# Shaping a minibinder against a Paraglomus protein

A phenylalanine on a β-strand marks the binding site on the target, 6262_t:CDS:1 from Paraglomus. All structures and changes in binding described here were predicted, and none was measured.

Target sequence: MTVIHVDYGLQCELDNINNSSTSDALIQKSDANETAINETLSEAIELKNSIPGILRYSAGSNFSKRGQGFTHGLVVEFEGKQELEAYSGHPIHVQYKQNYIAKYVEDIIAFDMEL

Starting 94-residue minibinder: MSEKELLEEFHQEFMKYHNKHSKELKKIAKGAYQFNLELRPSKDKYRLVLAVKDDDNEVRARESVEASADTSLEELKKILEKMFEIIKEEIKKQ

Predicted complex (target, then binder):
């Protein structure tokens, strides 16, 4: 069993990530409340309903000491490389980032794998 | 080291190097940045692409390096550090 552990409170096994994926690590702003960050995660998961080509969308808080200070994570698995690229610039995804990430997240990084 | 273990450690180094550089980049860029590290493994190569995007999702800087599949973790860490330095200098020119 081979796993790329996106330990933003979520573990994805590599056997279950056999397609292109992106993993976002984020640090919530110090003044963001729990409700705001939970909405940020739940609204991210809802993107699966609006953006084609998403096979799996997981989000959660970091329960690992290996998180390097990042507090939450999002892991998205796509049907293929083209779907990952389309998601990256999709208007609904961009609007989600402006409405939630820009307001409640201090830092965010993305780690993309194109399989 | 297995491929899984290597990728996990490389991701850890990516997070660490981001944390090292993020304050300076935010100051230079006058905004929030997203670092995207793209990793394209194959049987004999890794292609590493480091990109920095601004609040409007525009790519401000991009660096790409190919490394052989037998490249050690230590050498990959050195490559990553160089990529961050190049990205930082590229942002400064803007």
């Amino acid at each position: 069993m081979t796993v790329i552990h996106v330990d933003y409170g979520l573990q994805c096994e590599l056997d279950n990530i056999n397609n292109s994926s992106t993993s976002d690590a984020l640090i919530q702003k110090s003044d963001a409340n729990e409700t705001a960050i939970n909405e940020t995660l739940s609204e991210a998961i809802e993107l699966k309903n609006s953006i084609p080509g998403i096979l799996r969308y997981s989000a959660g808080s970091n329960f690992s000491k290996r998180g390097q200070g990042f507090t939450h994570g999002l892991v998205v698995e796509f049907e293929g490389k083209q779907e990952l690229e389309a998601y990256s610039g999709h208007p609904i995804h961009v609007q989600y980032k402006q409405n939630y990430i820009a307001k409640y997240v201090e830092d965010i990084i993305a780690f993309d794998m194109e399989l | 080291m297995s491929e899984k273990e290597l990728l996990e450690e490389f991701h850890q180094e990516f997070m660490k190097y981001h944390n090292k550089h993020s304050k300076e980049l935010k100051k230079i860029a006058k905004g929030a940045y997203q670092f995207n590290l793209e990793l394209r493994p194959s049987k004999d190569k890794y292609r590493l692409v480091l990109a920095v995007k601004d609040d409007d999702n525009e790519v401000r800087a991009r660096e790409s390096v190919e490394a052989s599949a037998d490249t050690s973790l230590e050498e990959l860490k050195k490559i990553l550090e160089k990529m961050f330095e190049i990205i930082k200098e590229e942002i400064k020119k803007q």

That phenylalanine is target F111. The binder's first strand paired with the backbone of target A110, D112 and E114, while its first helix lay across target F111, I109 and F70. Each trial made replacements in the parent, the best design so far, and was compared with it.

## Trial 1: L37Y

Binder L37, on the first strand, paired with target A110 and D112 and rested against F111. With tyrosine, the design ranked far lower. No reliable complex emerged; the larger ring probably could not fit without disturbing the strand pairing.

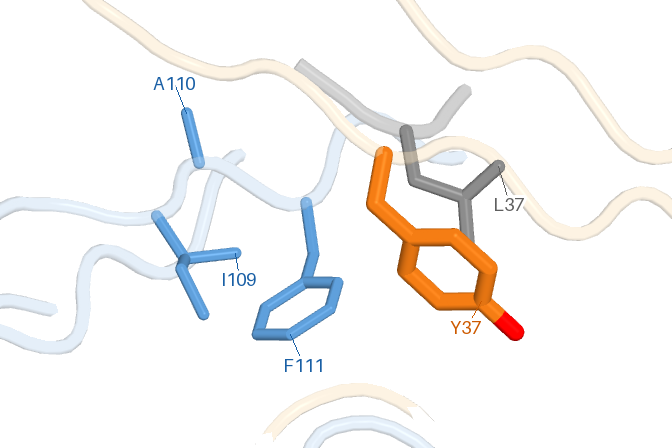
L37Y near target I109, A110 and F111, with the old side chain gray, the new one orange and target residues blue. In every panel, a dashed line is a polar contact in that particular model; the discussion ignores those that don't recur across predictions.

## Trial 2: Q34N

On the same strand, binder Q34 hydrogen-bonded to target K97 and touched I108. Asparagine came out behind. Its binding position was uncertain, but an amide one methylene shorter may have failed to reach those partners.

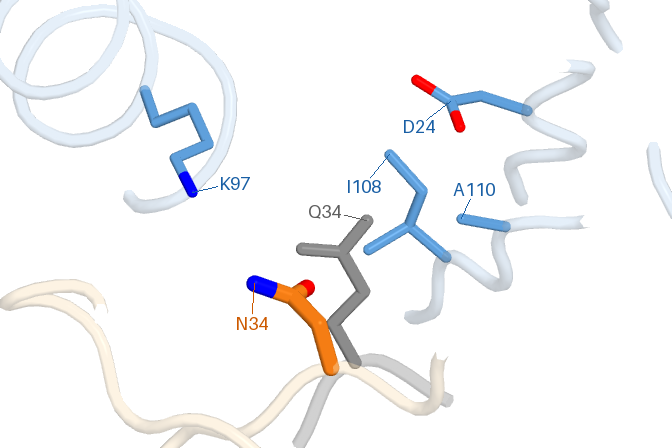
Q34N near target D24, K97, I108 and A110.

## Trial 3: A32F

Binder A32, in a loop, had no lasting target contact. The phenylalanine variant ranked higher and became the parent. Its ring settled against target I101 and I108, probably covering a hydrophobic patch beyond alanine's reach.

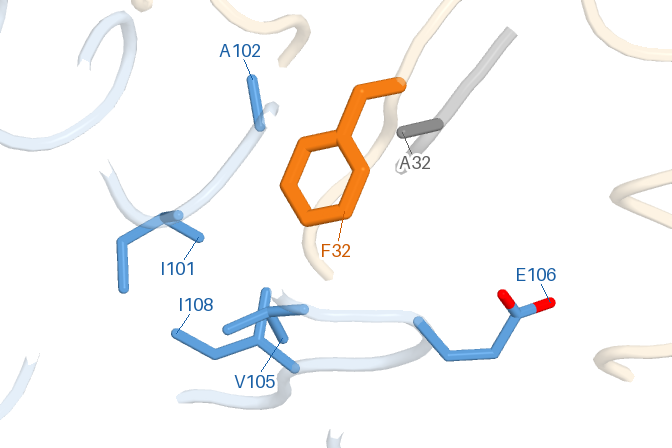
A32F near target I101, A102 and I108.

## Trial 4: Q12R

From the first helix, binder Q12 hydrogen-bonded to target D7, Q68 and the R66 backbone. The predicted effect of arginine was strongly negative. The binder could not be placed confidently, perhaps because a longer, positive side chain broke this network and repelled target R66.

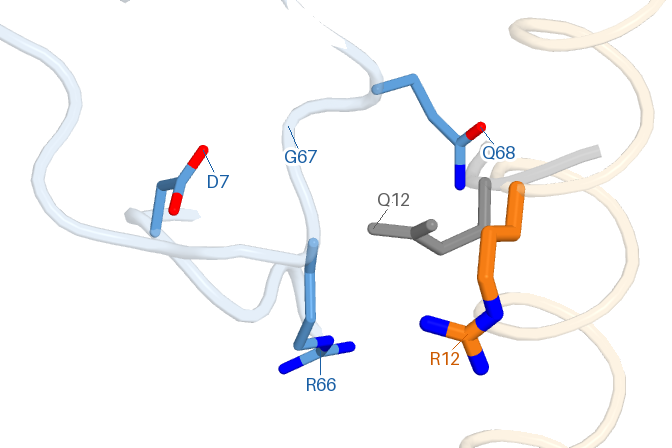
Q12R near target D7, R66 and Q68.

## Trial 5: F10L

Binder F10, also helical, touched target F111. Leucine ranked about level and was not kept. It made no steady target contact, suggesting that the ring's contribution had been small.

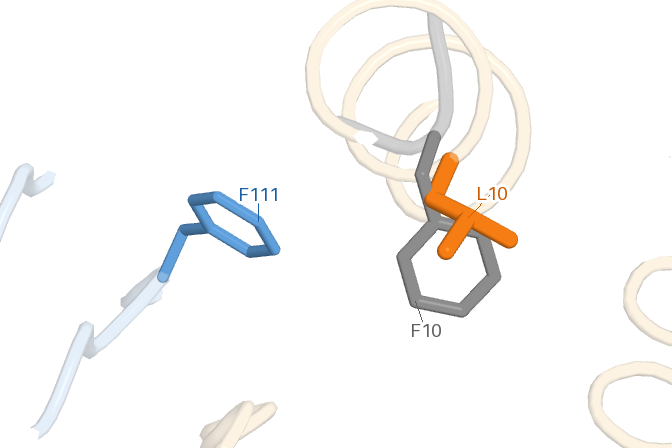
F10L beside target F111.

## Trial 6: E38S, R40K and D56K

On the binder's strand, E38 sat near the acidic target residues D112 and E114, and R40 formed a salt bridge with the latter. Binder loop residue D56 hydrogen-bonded to target Q98. The combination came out far ahead, and all three replacements were carried forward.

Binder K40 retained the salt bridge, while S38 and K56 only grazed the target. Relief of charge repulsion at position 38 is a plausible explanation, although no replacement was tested alone.

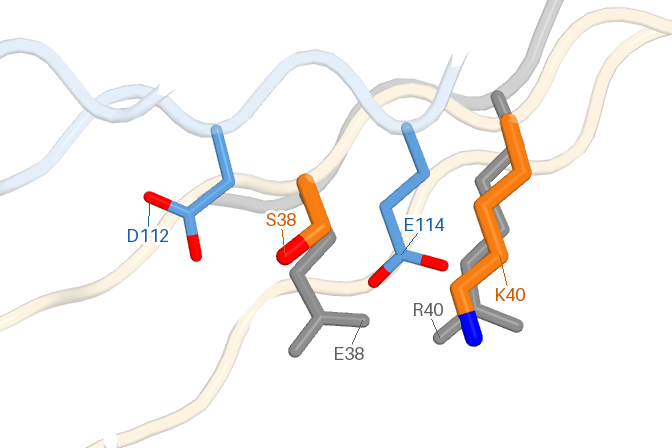
R40K and E38S near target D112 and E114.

## Trial 7: F14L

In the helix, binder F14 lay against target I109 and F111. The leucine variant was predicted to bind far worse. It reached only I109 and may have left the hydrophobic interface underfilled.

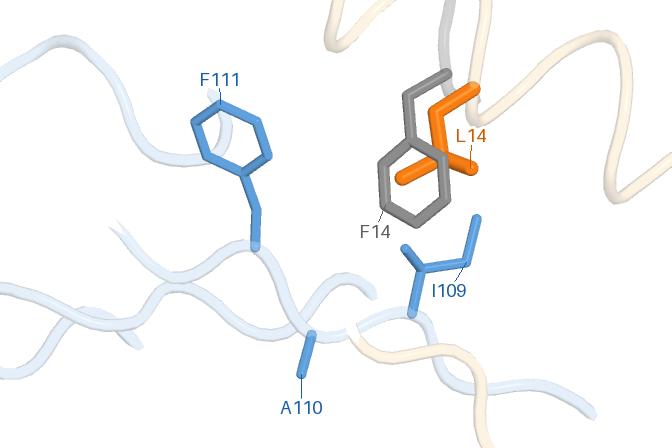
F14L near target I109, A110 and F111.

## Trial 8: K4M and L7Y

Early in the helix, binder K4 had no steady partner in this parent, and L7 brushed target F111 and M113. Together, the replacements ranked lower.

Binder M4 reached target L14 and I17, while Y7 met target F111 and M113 and hydrogen-bonded to S23. However, binder E9 lost its salt bridge to target R66. The helix may have shifted at a cost that outweighed the added contacts.

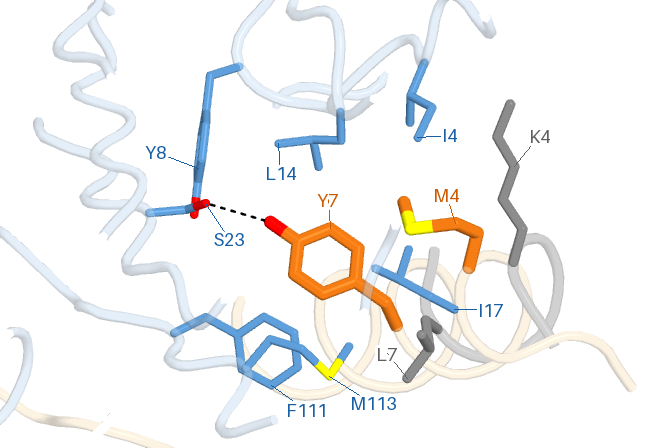
K4M and L7Y near target L14, I17, S23, F111 and M113.

## Trial 9: H11R, N36Q and N57D

Binder helix residue H11 touched target Y8 and F111, and strand residue N36 met target A110 and hydrogen-bonded to D112. In a binder loop, N57 bonded to the target S88 backbone and touched V94. The predicted effect was neutral, so the parent stayed.

Binder R11 retained contact with target F111, Q36 kept both partners, and D57 gained a salt bridge to target K97. Gains and losses may have cancelled, or each may have been minor.

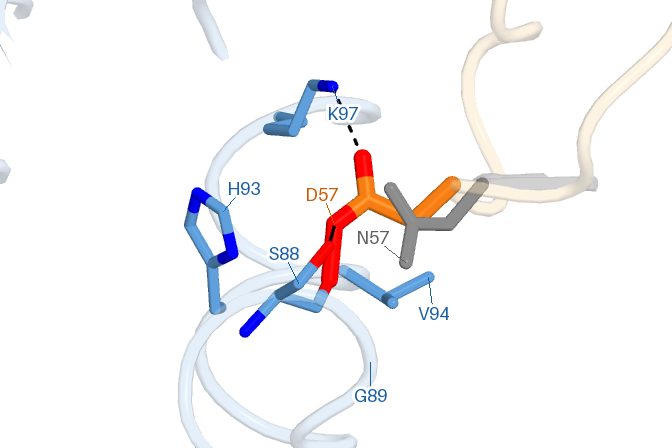
N57D near target S88, V94 and K97.

## Trial 10: F14R and K40H

Binder F14 covered target I109 and F111, while binder K40 formed a salt bridge with target E114. This pair came out far behind. No dependable complex was obtained. Burying a charge at position 14 is a likely cause, given its sensitivity to leucine, but histidine could also have cost the salt bridge.

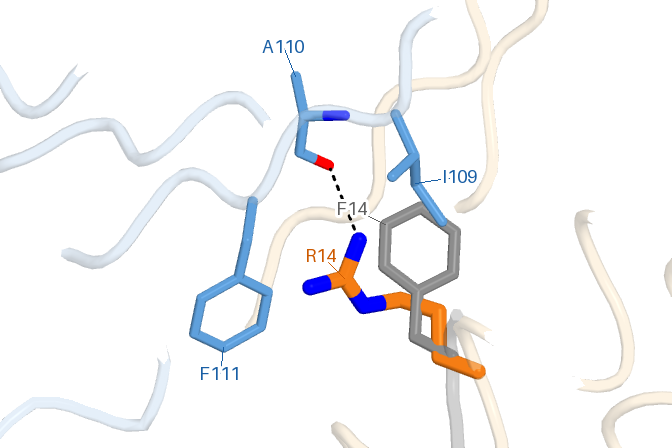
F14R near target I109, A110 and F111.

## Trial 11: F10L and H11F

Both binder helix residues touched target F111, and H11 also met target Y8. The ranking hardly moved, and neither replacement was retained. Binder F11 kept histidine's partners and added target S23, while L10 only skimmed F111. Since F10L alone was also neutral, position 11 appeared to accept either ring.

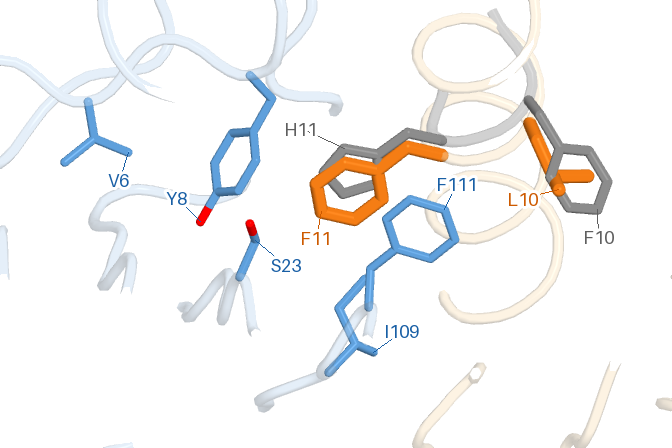
H11F and F10L near target Y8, S23 and F111.

## Trial 12: D55V

Binder loop residue D55 hydrogen-bonded through its backbone to target Q98. The valine variant was predicted to bind about equally well and was set aside. It leaned against Q98 instead, apparently exchanging one modest contact for another.

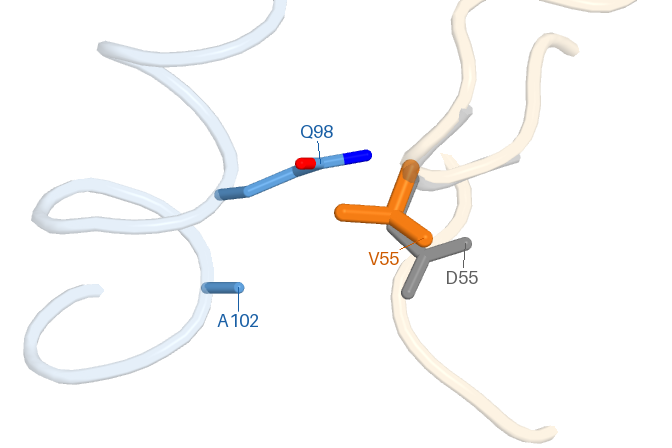
D55V near target Q98 and A102.

## Trial 13: M15I

Binder M15 reached from the helix to target Y8, Q68, F70 and I109. Isoleucine came out about even, leaving the parent unchanged. It kept all those partners except Y8, so another hydrophobic side chain seemed sufficient. Binder F14 also lost touch with target F111, suggesting that this loss alone did not explain the F14L result.

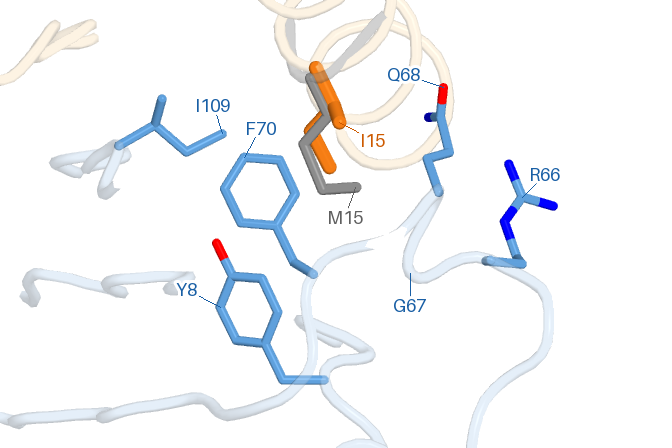
M15I near target Y8, Q68, F70 and I109.

## Trial 14: L39V and N57D

Binder L39 paired with the backbone of target D112 and E114, while binder N57 contacted target S88 and V94. The design was predicted to bind better and became the parent.

Binder V39 preserved the pairing and touched target F111. D57 formed a salt bridge with target K97, hydrogen-bonded to H93 and nestled against G89 and V94. Valine's preference for strands and aspartate's complementary charge may both have helped, but neither was isolated, and N57D had earlier appeared in a neutral combination.

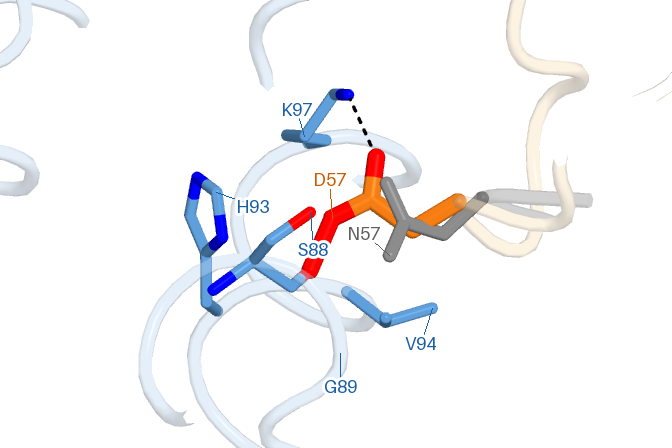
N57D near target G89, H93, V94 and K97.

## Trial 15: K16Q, F35H and D57Q

Binder helix residue K16 touched target Q68, strand residue F35 paired with target A110, and D57 engaged target H93 and K97. The predicted effect was negative.

Binder Q16 lost its contact, H35 kept the backbone pairing, and Q57 gave up both the salt bridge and the hydrogen bond. Removing the loop's charge may have hurt, though the other replacements could share responsibility.

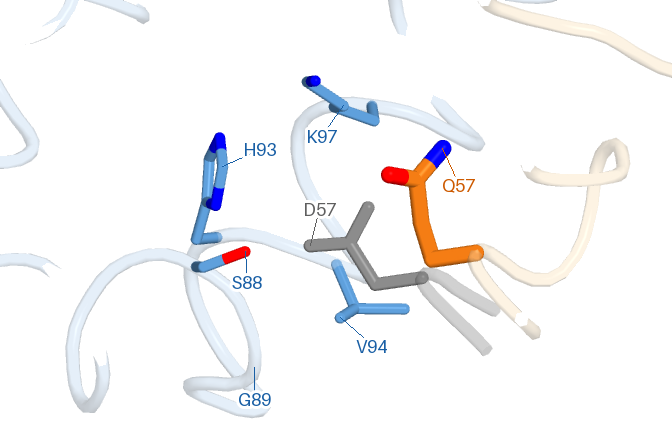
D57Q near target H93, V94 and K97.

## Trial 16: Q34E and K40R

Binder Q34 hydrogen-bonded to target K97 and touched I108 and I109. Binder K40 lay against target E114, near K81. The pair ranked alongside the parent and was not adopted.

Binder E34 and R40 formed salt bridges with target K97 and E114, respectively. Each also sat near a like charge, target D24 or K81, which may have offset the attraction.

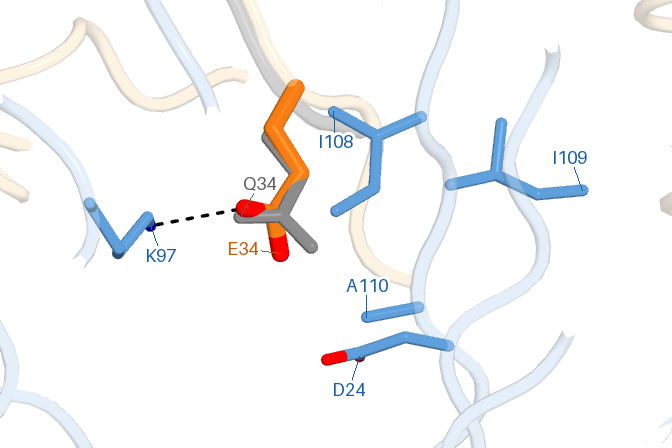
Q34E near target D24, K97 and I108.

## The final design

The best design came from trial 14 and ranked far higher than the start, with a confidently predicted interface. It carried A32F, E38S, L39V, R40K, D56K and N57D.

Final sequence: MSEKELLEEFHQEFMKYHNKHSKELKKIAKGFYQFNLSVKPSKDKYRLVLAVKDDKDEVRARESVEASADTSLEELKKILEKMFEIIKEEIKKQ

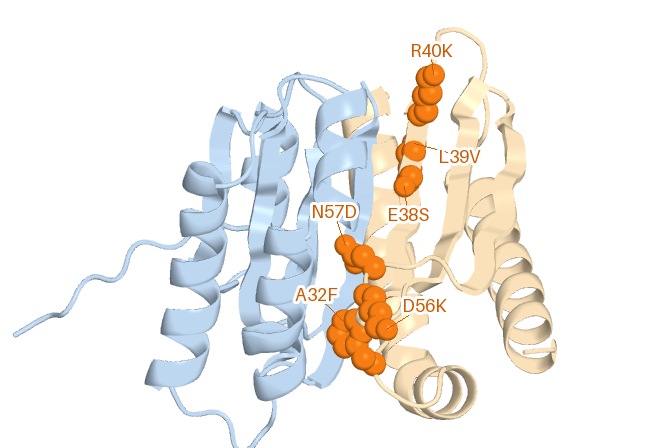
The final complex, with the target pale blue, the binder pale orange and side chains that differ from the start as orange spheres.

## What this target wants from a binder

The predictions favored a binder strand whose positions 35, 37 and 39 paired with target A110, D112 and E114, flanked by hydrophobic contacts. Binder L37 suited target F111, F14 suited target I109, and F32 covered target I101 and I108. Glutamines at binder positions 12 and 34 supplied hydrogen bonds with suitable reach.

As parts of combinations, the predictions also favored a small neutral residue at binder position 38 beside the target's acids, valine at 39, a positive residue at 40 and aspartate at 57 facing target K97. Binder positions 10, 11, 15 and 55 tolerated the alternatives tried.

They disfavored tyrosine at 37, arginine at 12, a shorter amide at 34 and loss of the ring at 14. Extra contacts alone did not ensure better predicted binding.